Side-chain substitutions in a minibinder against a GyrI-like protein

The target is a GyrI-like domain-containing protein from an Ignavibacteriales bacterium.

Target sequence: MSQKIEIVDRDLQHTLEIRSQAAMMKMPAVIGAAFGKINNHMKEKQIACDFPPYVKYVNFSWDDAGGANKFFGYFRMLTYKWDMLIGFPVTNEQIGTGEIKSGKIEKGKYLQTLHKGPYRKVGETYKVLIAYMKENKLKAKNECLEIYLNDPDTTKQDDLETLVLIPLE

Starting minibinder sequence: KRNSREDLFYKYALQAFLHFVYFLLFILEQPLDDDDDDDDDDDDDDDDDDDDRAALRFMIFIVSLMVDYYEPLLKEMSQ

Predicted starting complex, target first:
């Protein structure tokens, strides 16, 4: 199947989100707890949930992801605390409480691609994205957004779709 | 006794986590910048390339253990 890479202009999307920092081994617990807390908040406040949920990774380096710093990559991957924004879109701006913040997916230009298929093939998608940015000399922000478009309860793994967005400078 | 809503969010979290893990495996398995003469001119006292390769294998092993633990959980829940 073709992996279509596009540069798109996107409008602002309001969200409710939690910012968390976690080492790799804690990610399932941290991300799951964040989704649950935000969902409980939306139910309690009767906020209509606009699926799909997302995770946005921030404050990393695309150069490091391309293998530029091999001495620090191996050991730091076990102990490095990845900085994440975990959230749900909402139709209108909402006020959060506690660790749940009013967030947004910013208006702007994004490098975009759709990953269709099982998670074990996602590395190929990022390889194509990184090569595309390098070949086209794109200036990307050090952020990566994954939006999980279908319900994993009812979608076969080969049919899962994840929208990957890289905001451009 | 599963709460179906909690199961759904755990499935999203597992999906996100497994995306991240397979991205890391992909990065770790890319060839290092080589050169490679590890000893070119040498004289080494310490072979840094062997240490890097050992660290790489350890990271792949740890990440593979995490996949082996979490992947069946997601597959069992995807019906």
């Amino acid at each position: 199947m073709s992996q279509k890479i596009e540069i798109v202009d996107r409008d602002l999307q309001h969200t409710l989100e939690i910012r968390s920092q976690a080492a790799m081994m804690k990610m399932p617990a941290v991300i799951g707890a964040a989704f649950g807390k935000i969902n409980n908040h939306m139910k309690e406040k009767q906020i209509a949930c606009d699926f799909p949920p997302y995770v946005k990774y921030v404050n990393f380096s695309w150069d490091d992801a391309g293998g530029a710093n091999k001495f620090f990559g191996y050991f730091r991957m076990l102990t490095y605390k990845w900085d994440m924004l975990i959230g749900f879109p909402v139709t209108n701006e909402q006020i959060g409480t506690g660790e749940i913040k009013s967030g947004k997916i910013e208006k702007g230009k994004y490098l975009q691609t759709l990953h269709k298929g099982p998670y074990r093939k996602v590395g190929e998608t990022y390889k194509v994205l990184i090569a595309y940015m390098k070949e086209n000399k794109l200036k990307a922000k050090n952020e990566c957004l994954e939006i999980y478009l279908n319900d994993p309860d009812t979608t076969k793994q080969d049919d899962l779709e994840t929208l990957v967005l890289i905001p451009l400078e | 006794k599963r709460n179906s809503r909690e199961d759904l969010f755990y499935k999203y979290a597992l999906q996100a986590f497994l995306h991240f893990v397979y991205f890391l495996l992909f990065i770790l398995e890319q060839p290092l910048d080589d050169d490679d003469d590890d000893d070119d001119d040498d004289d080494d006292d310490d072979d840094d390339d062997d240490d890097d390769r050992a660290a790489l294998r350890f990271m792949i092993f740890i990440v593979s253990l995490m996949v082996d633990y979490y992947e069946p959980l997601l597959k069992e829940m995807s019906q």

All structures and binding changes here come from a computational model that predicts interfaces and scores them; none is measured.

The first mutant carries F26M, in helix 1 of the binder, where the phenylalanine lies against target G123 and K127. F26M seems to enhance predicted affinity. The methionine keeps both neighbors and also reaches target Y126, although binder E71 loses a hydrogen bond to target Y119. A flexible hydrophobic chain may follow this helical surface better than a rigid ring. This mutant becomes the template, the design on which further substitutions are made.

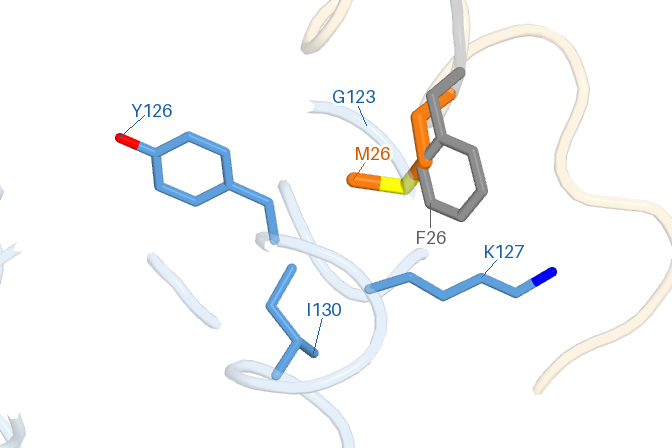
F26M beside target G123, Y126, K127 and I130, with the old side chain in gray, the new one in orange and target residues in blue. Each close-up shows one of several predicted models, with close polar atoms joined by dashes; a bond that most other predictions lack is treated as absent in the text.

K11W replaces a helix 1 lysine that touches target P152 and forms a salt bridge with target D153. Basically, K11W pushes predicted binding downward. The tryptophan touches only P152, and binder L8 also loses contact with D153. Binder E71 gains a hydrogen bond to target Y119 and a salt bridge to target R120, but these do not compensate. The bulky ring may fit poorly against this target loop. The template keeps K11.

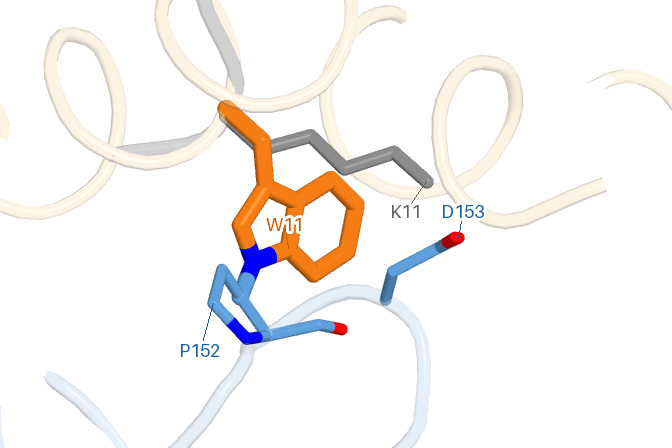
K11W beside target P152 and D153.

D33A removes a negative charge from the binder's loop, at a residue with no stable target contact in this template. Relative to the template, D33A is predicted to bind about the same. Alanine finds no partner either, which probably explains the indifference, and it is not carried forward.

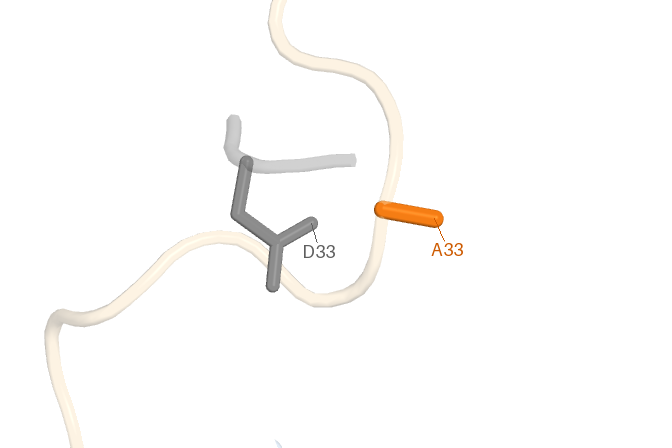
D33A, with the old binder superimposed on the new pose and no target residue near enough to draw.

L56M alters a leucine in binder helix 2 that rests on target Y74. The L56M mutant, set against the template, is a roughly equivalent binder in the model. The methionine has no lasting hold on the target, suggesting that this particular contact with Y74 contributes little. L56 stays.

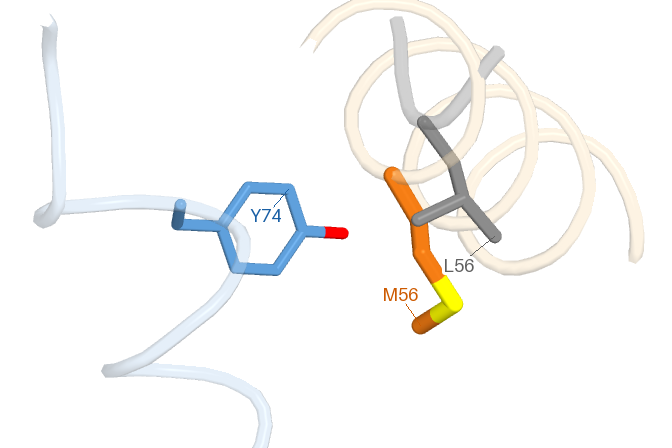
L56M beside target Y74.

K11L returns to the binder lysine that touches target P152 and pairs with target D153. K11L seems to leave predicted affinity intact. Leucine gives up the salt bridge, and binder L8 again loses D153, but unlike tryptophan the leucine itself touches both target residues. The comparison suggests that fit against this loop matters more than charge pairing. The template is unchanged.

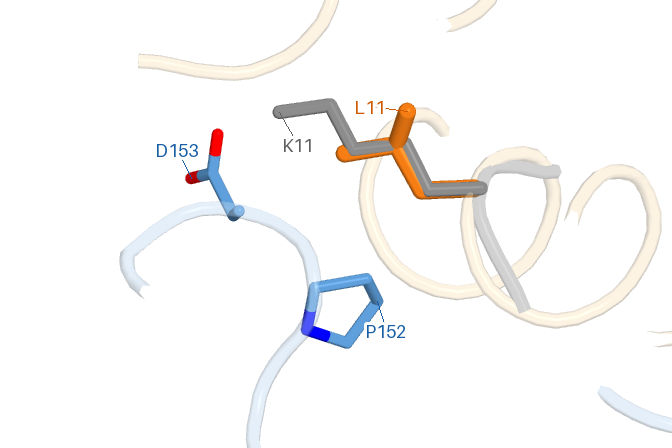
K11L beside target P152 and D153.

M59I changes a helix 2 methionine that sits against target Y74, M77 and L78. In essence, M59I moves computed binding neither up nor down. The shorter, branched isoleucine keeps Y74 and L78 but loses target M77. Meanwhile, binder F58 meets L78 and binder E71 regains its hydrogen bond to target Y119, so gains and losses may cancel. M59 is retained.

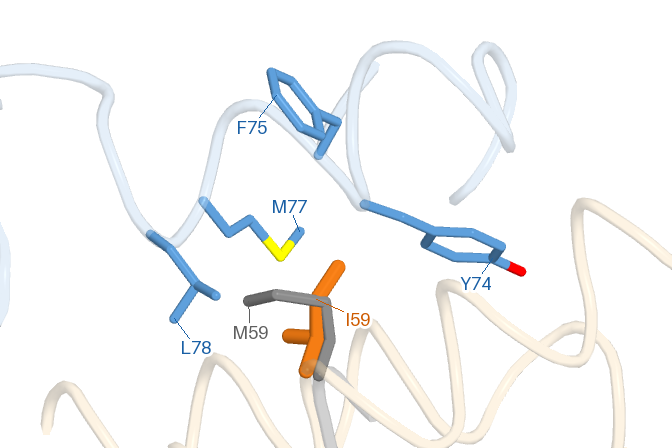
M59I among target Y74, F75, M77 and L78.

D34I puts a hydrophobic residue in the binder's loop, replacing an aspartate with no regular partner on the target. Compared with the template, D34I is expected to bind much the same. The isoleucine forms no persistent contact, and hydrophobicity presumably offers little without a surface to settle on. The substitution is set aside.

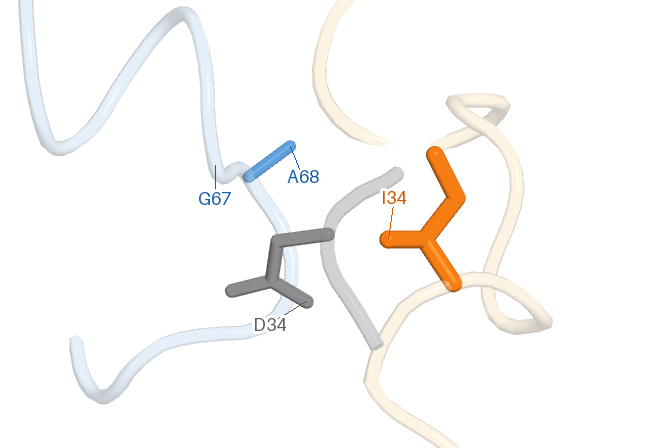
D34I near target G67 and A68.

M77H changes the binder's own M77, a helix 2 residue that only grazes target D153. Set against the template, this mutant is predicted to be a comparable binder. Histidine likewise just brushes D153. Elsewhere, binder E71 bonds with target Y119 and R120, but binder K75 comes close to the like-charged R120 and binder L8 loses D153. These shifts may offset each other, and the template stands.

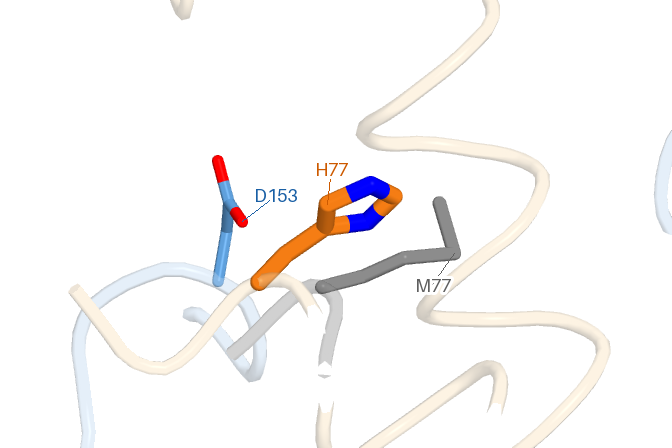
Binder M77H near target D153.

D38M replaces another aspartate in the binder's loop that has no consistent contact with the target. D38M appears to leave modelled affinity where it was. The methionine also stays unengaged, perhaps because this aspartate-rich loop is too mobile to hold it in place. D38 remains.

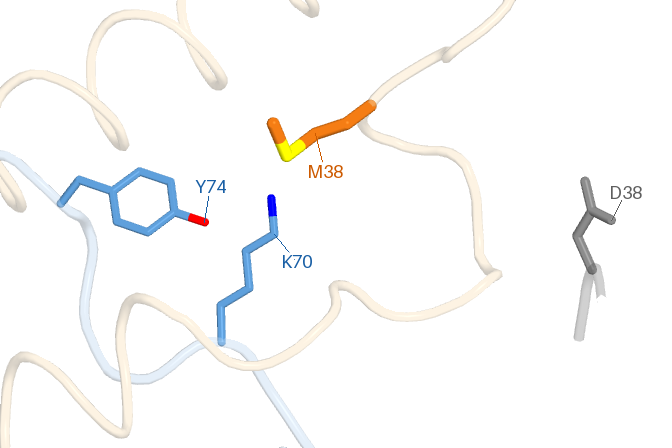
D38M near target K70 and Y74, with the old binder superimposed on the new pose.

M77L tries leucine in place of the binder methionine that skims target D153. Basically, M77L takes predicted binding nowhere. Leucine makes the same marginal contact. With methionine, histidine and leucine all faring alike, this position probably lies too far toward the edge to matter much. The template keeps methionine.

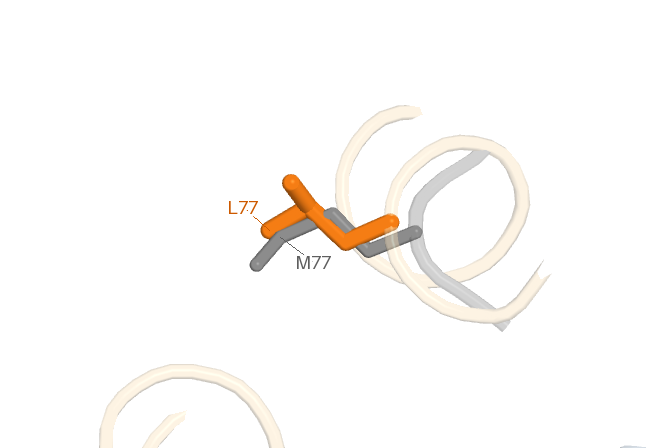
Binder M77L, with no target residue near enough to draw.

F9N puts a small polar residue in helix 1, where the phenylalanine lies against target F35, N39 and F88. Relative to the template, F9N probably binds about the same, according to the model. Asparagine keeps F35, loses F88 and forms a hydrogen bond to N39, as does binder R5. The new polar bonds plausibly make up for lost aromatic packing. F9N is not adopted.

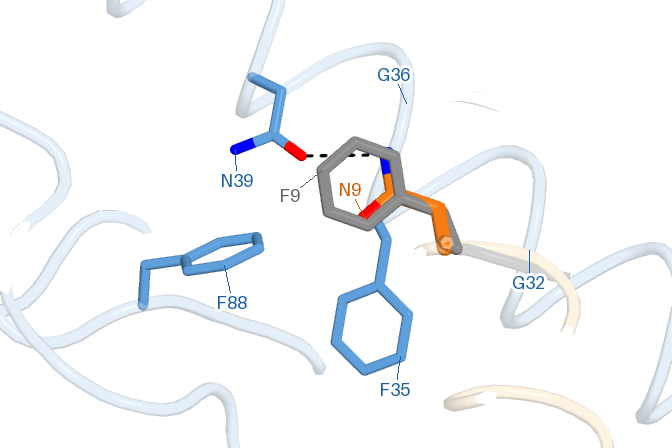
F9N among target G32, F35, G36, N39 and F88.

V21L lengthens a helix 1 valine that makes only glancing contact with target M24. The V21L mutant, set against the template, is a stronger predicted binder. The leucine itself has no stable target contact, while binder L24 gains contact with target M24 and binder V63 loses it. These contacts do not clearly explain the gain, though a subtle repacking of the binder's helices is possible. The template now carries V21L+F26M.

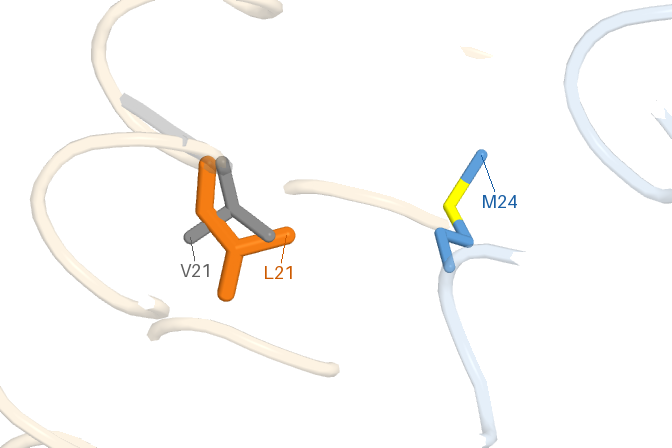
V21L near target M24.

A13Y places a large aromatic residue in helix 1, where the alanine nestles against target P28 and I31. A13Y seems to diminish predicted affinity. Tyrosine keeps those neighbors and adds target G32 and F35, and binder A16 gains I31. However, binder Y10 and L14 lose P28, and binder L8 loses target P152. The ring may act as a wedge, making contacts of its own while unseating nearby residues. A13 stays.

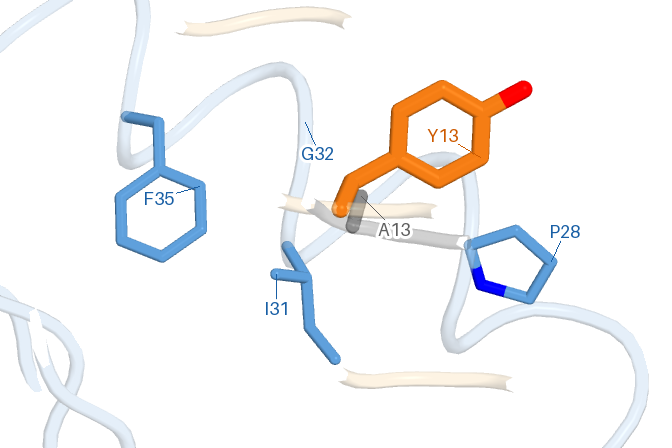
A13Y among target P28, I31, G32 and F35.

F9D introduces a charge at the binder phenylalanine that, in the current template, touches target F35, G36, N39, F51 and F88. On balance, F9D pushes computed binding in neither direction. Aspartate keeps F35 and, along with binder R5, hydrogen-bonds to N39. Binder L21 picks up target M24, while binder A13 and L14 lose target P28. As with asparagine, bonding to N39 may stand in for the ring's packing. The template retains F9.

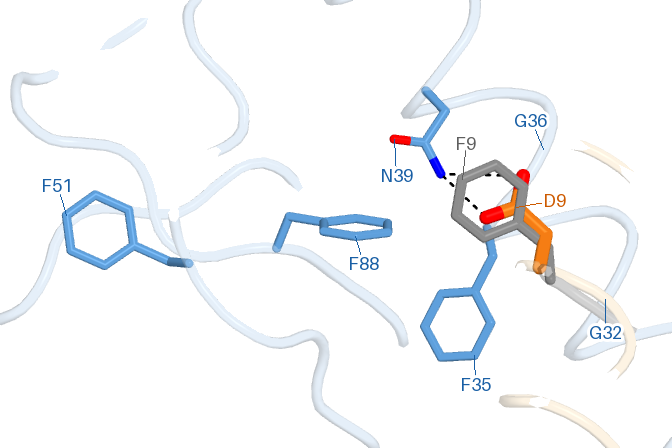
F9D among target G32, F35, G36, N39, F51 and F88.

F20T shrinks a helix 1 phenylalanine surrounded by target M24, M27, Y57 and W82. Relative to the template, F20T is predicted to bind about equally well. Threonine loses M24, keeps M27 and W82, and hydrogen-bonds to Y57. Binder Y12 gains a hydrogen bond to the backbone of target N150, and binder L21 and F23 meet target M24 and F71, respectively, while some packing against target Y74 and F75 disappears. The new interactions may balance the lost ones. F20 is kept.

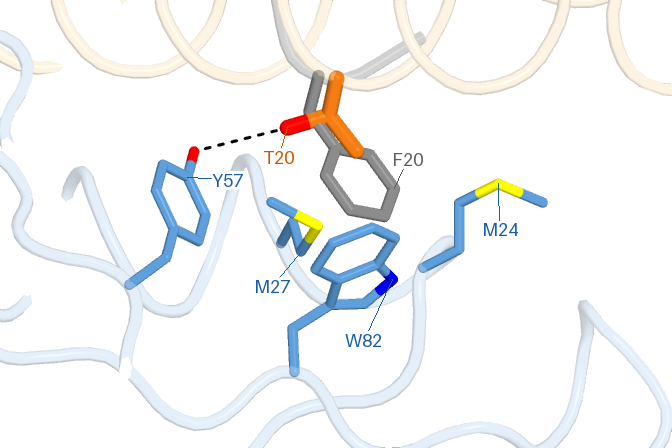
F20T among target M24, M27, Y57 and W82.

The best design is V21L+F26M. It is predicted to bind far better than the starting minibinder, and its interface is modelled with confidence.

Final sequence: KRNSREDLFYKYALQAFLHFLYFLLMILEQPLDDDDDDDDDDDDDDDDDDDDRAALRFMIFIVSLMVDYYEPLLKEMSQ

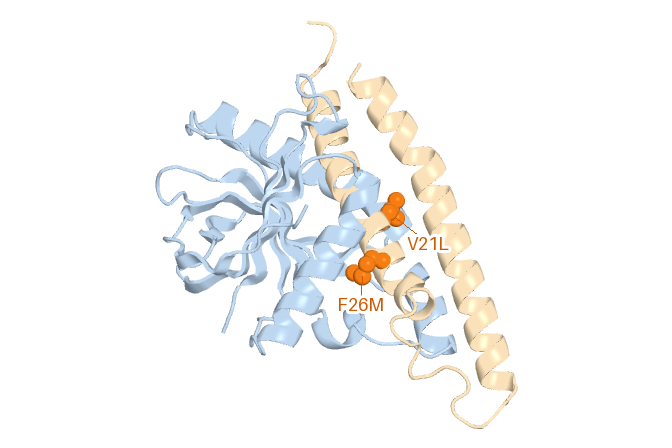
The final complex, with the target in pale blue, the binder in pale orange and the V21L and F26M side chains as orange spheres.

The predictions favor a largely hydrophobic interface carried by binder helix 1. Its Y12 lies against target F35, P53, Y148 and P152, its F17 and F20 cover target M24 and M27, and its H19 hydrogen-bonds to target E146 and T162. From helix 2, binder A55, F58 and M59 cover the target patch of Y74, F75, M77 and L78. Most of these positions are untested, so their importance is inferred from contacts alone.

Among the tested binder positions, the model prefers flexible methionine to phenylalanine at 26 and leucine to valine at 21. Position 13 does better with small alanine, and position 11 accepts lysine or leucine, both of which reach target P152 and D153. Positions 9 and 20 take either an aromatic ring or a smaller polar side chain that finds a hydrogen bond. The substitutions in the loop and at binder 56, 59 and 77 bring no predicted gain. What the predictions discourage is a bulky ring at 11 or 13, where added size appears to cost neighboring residues their contacts.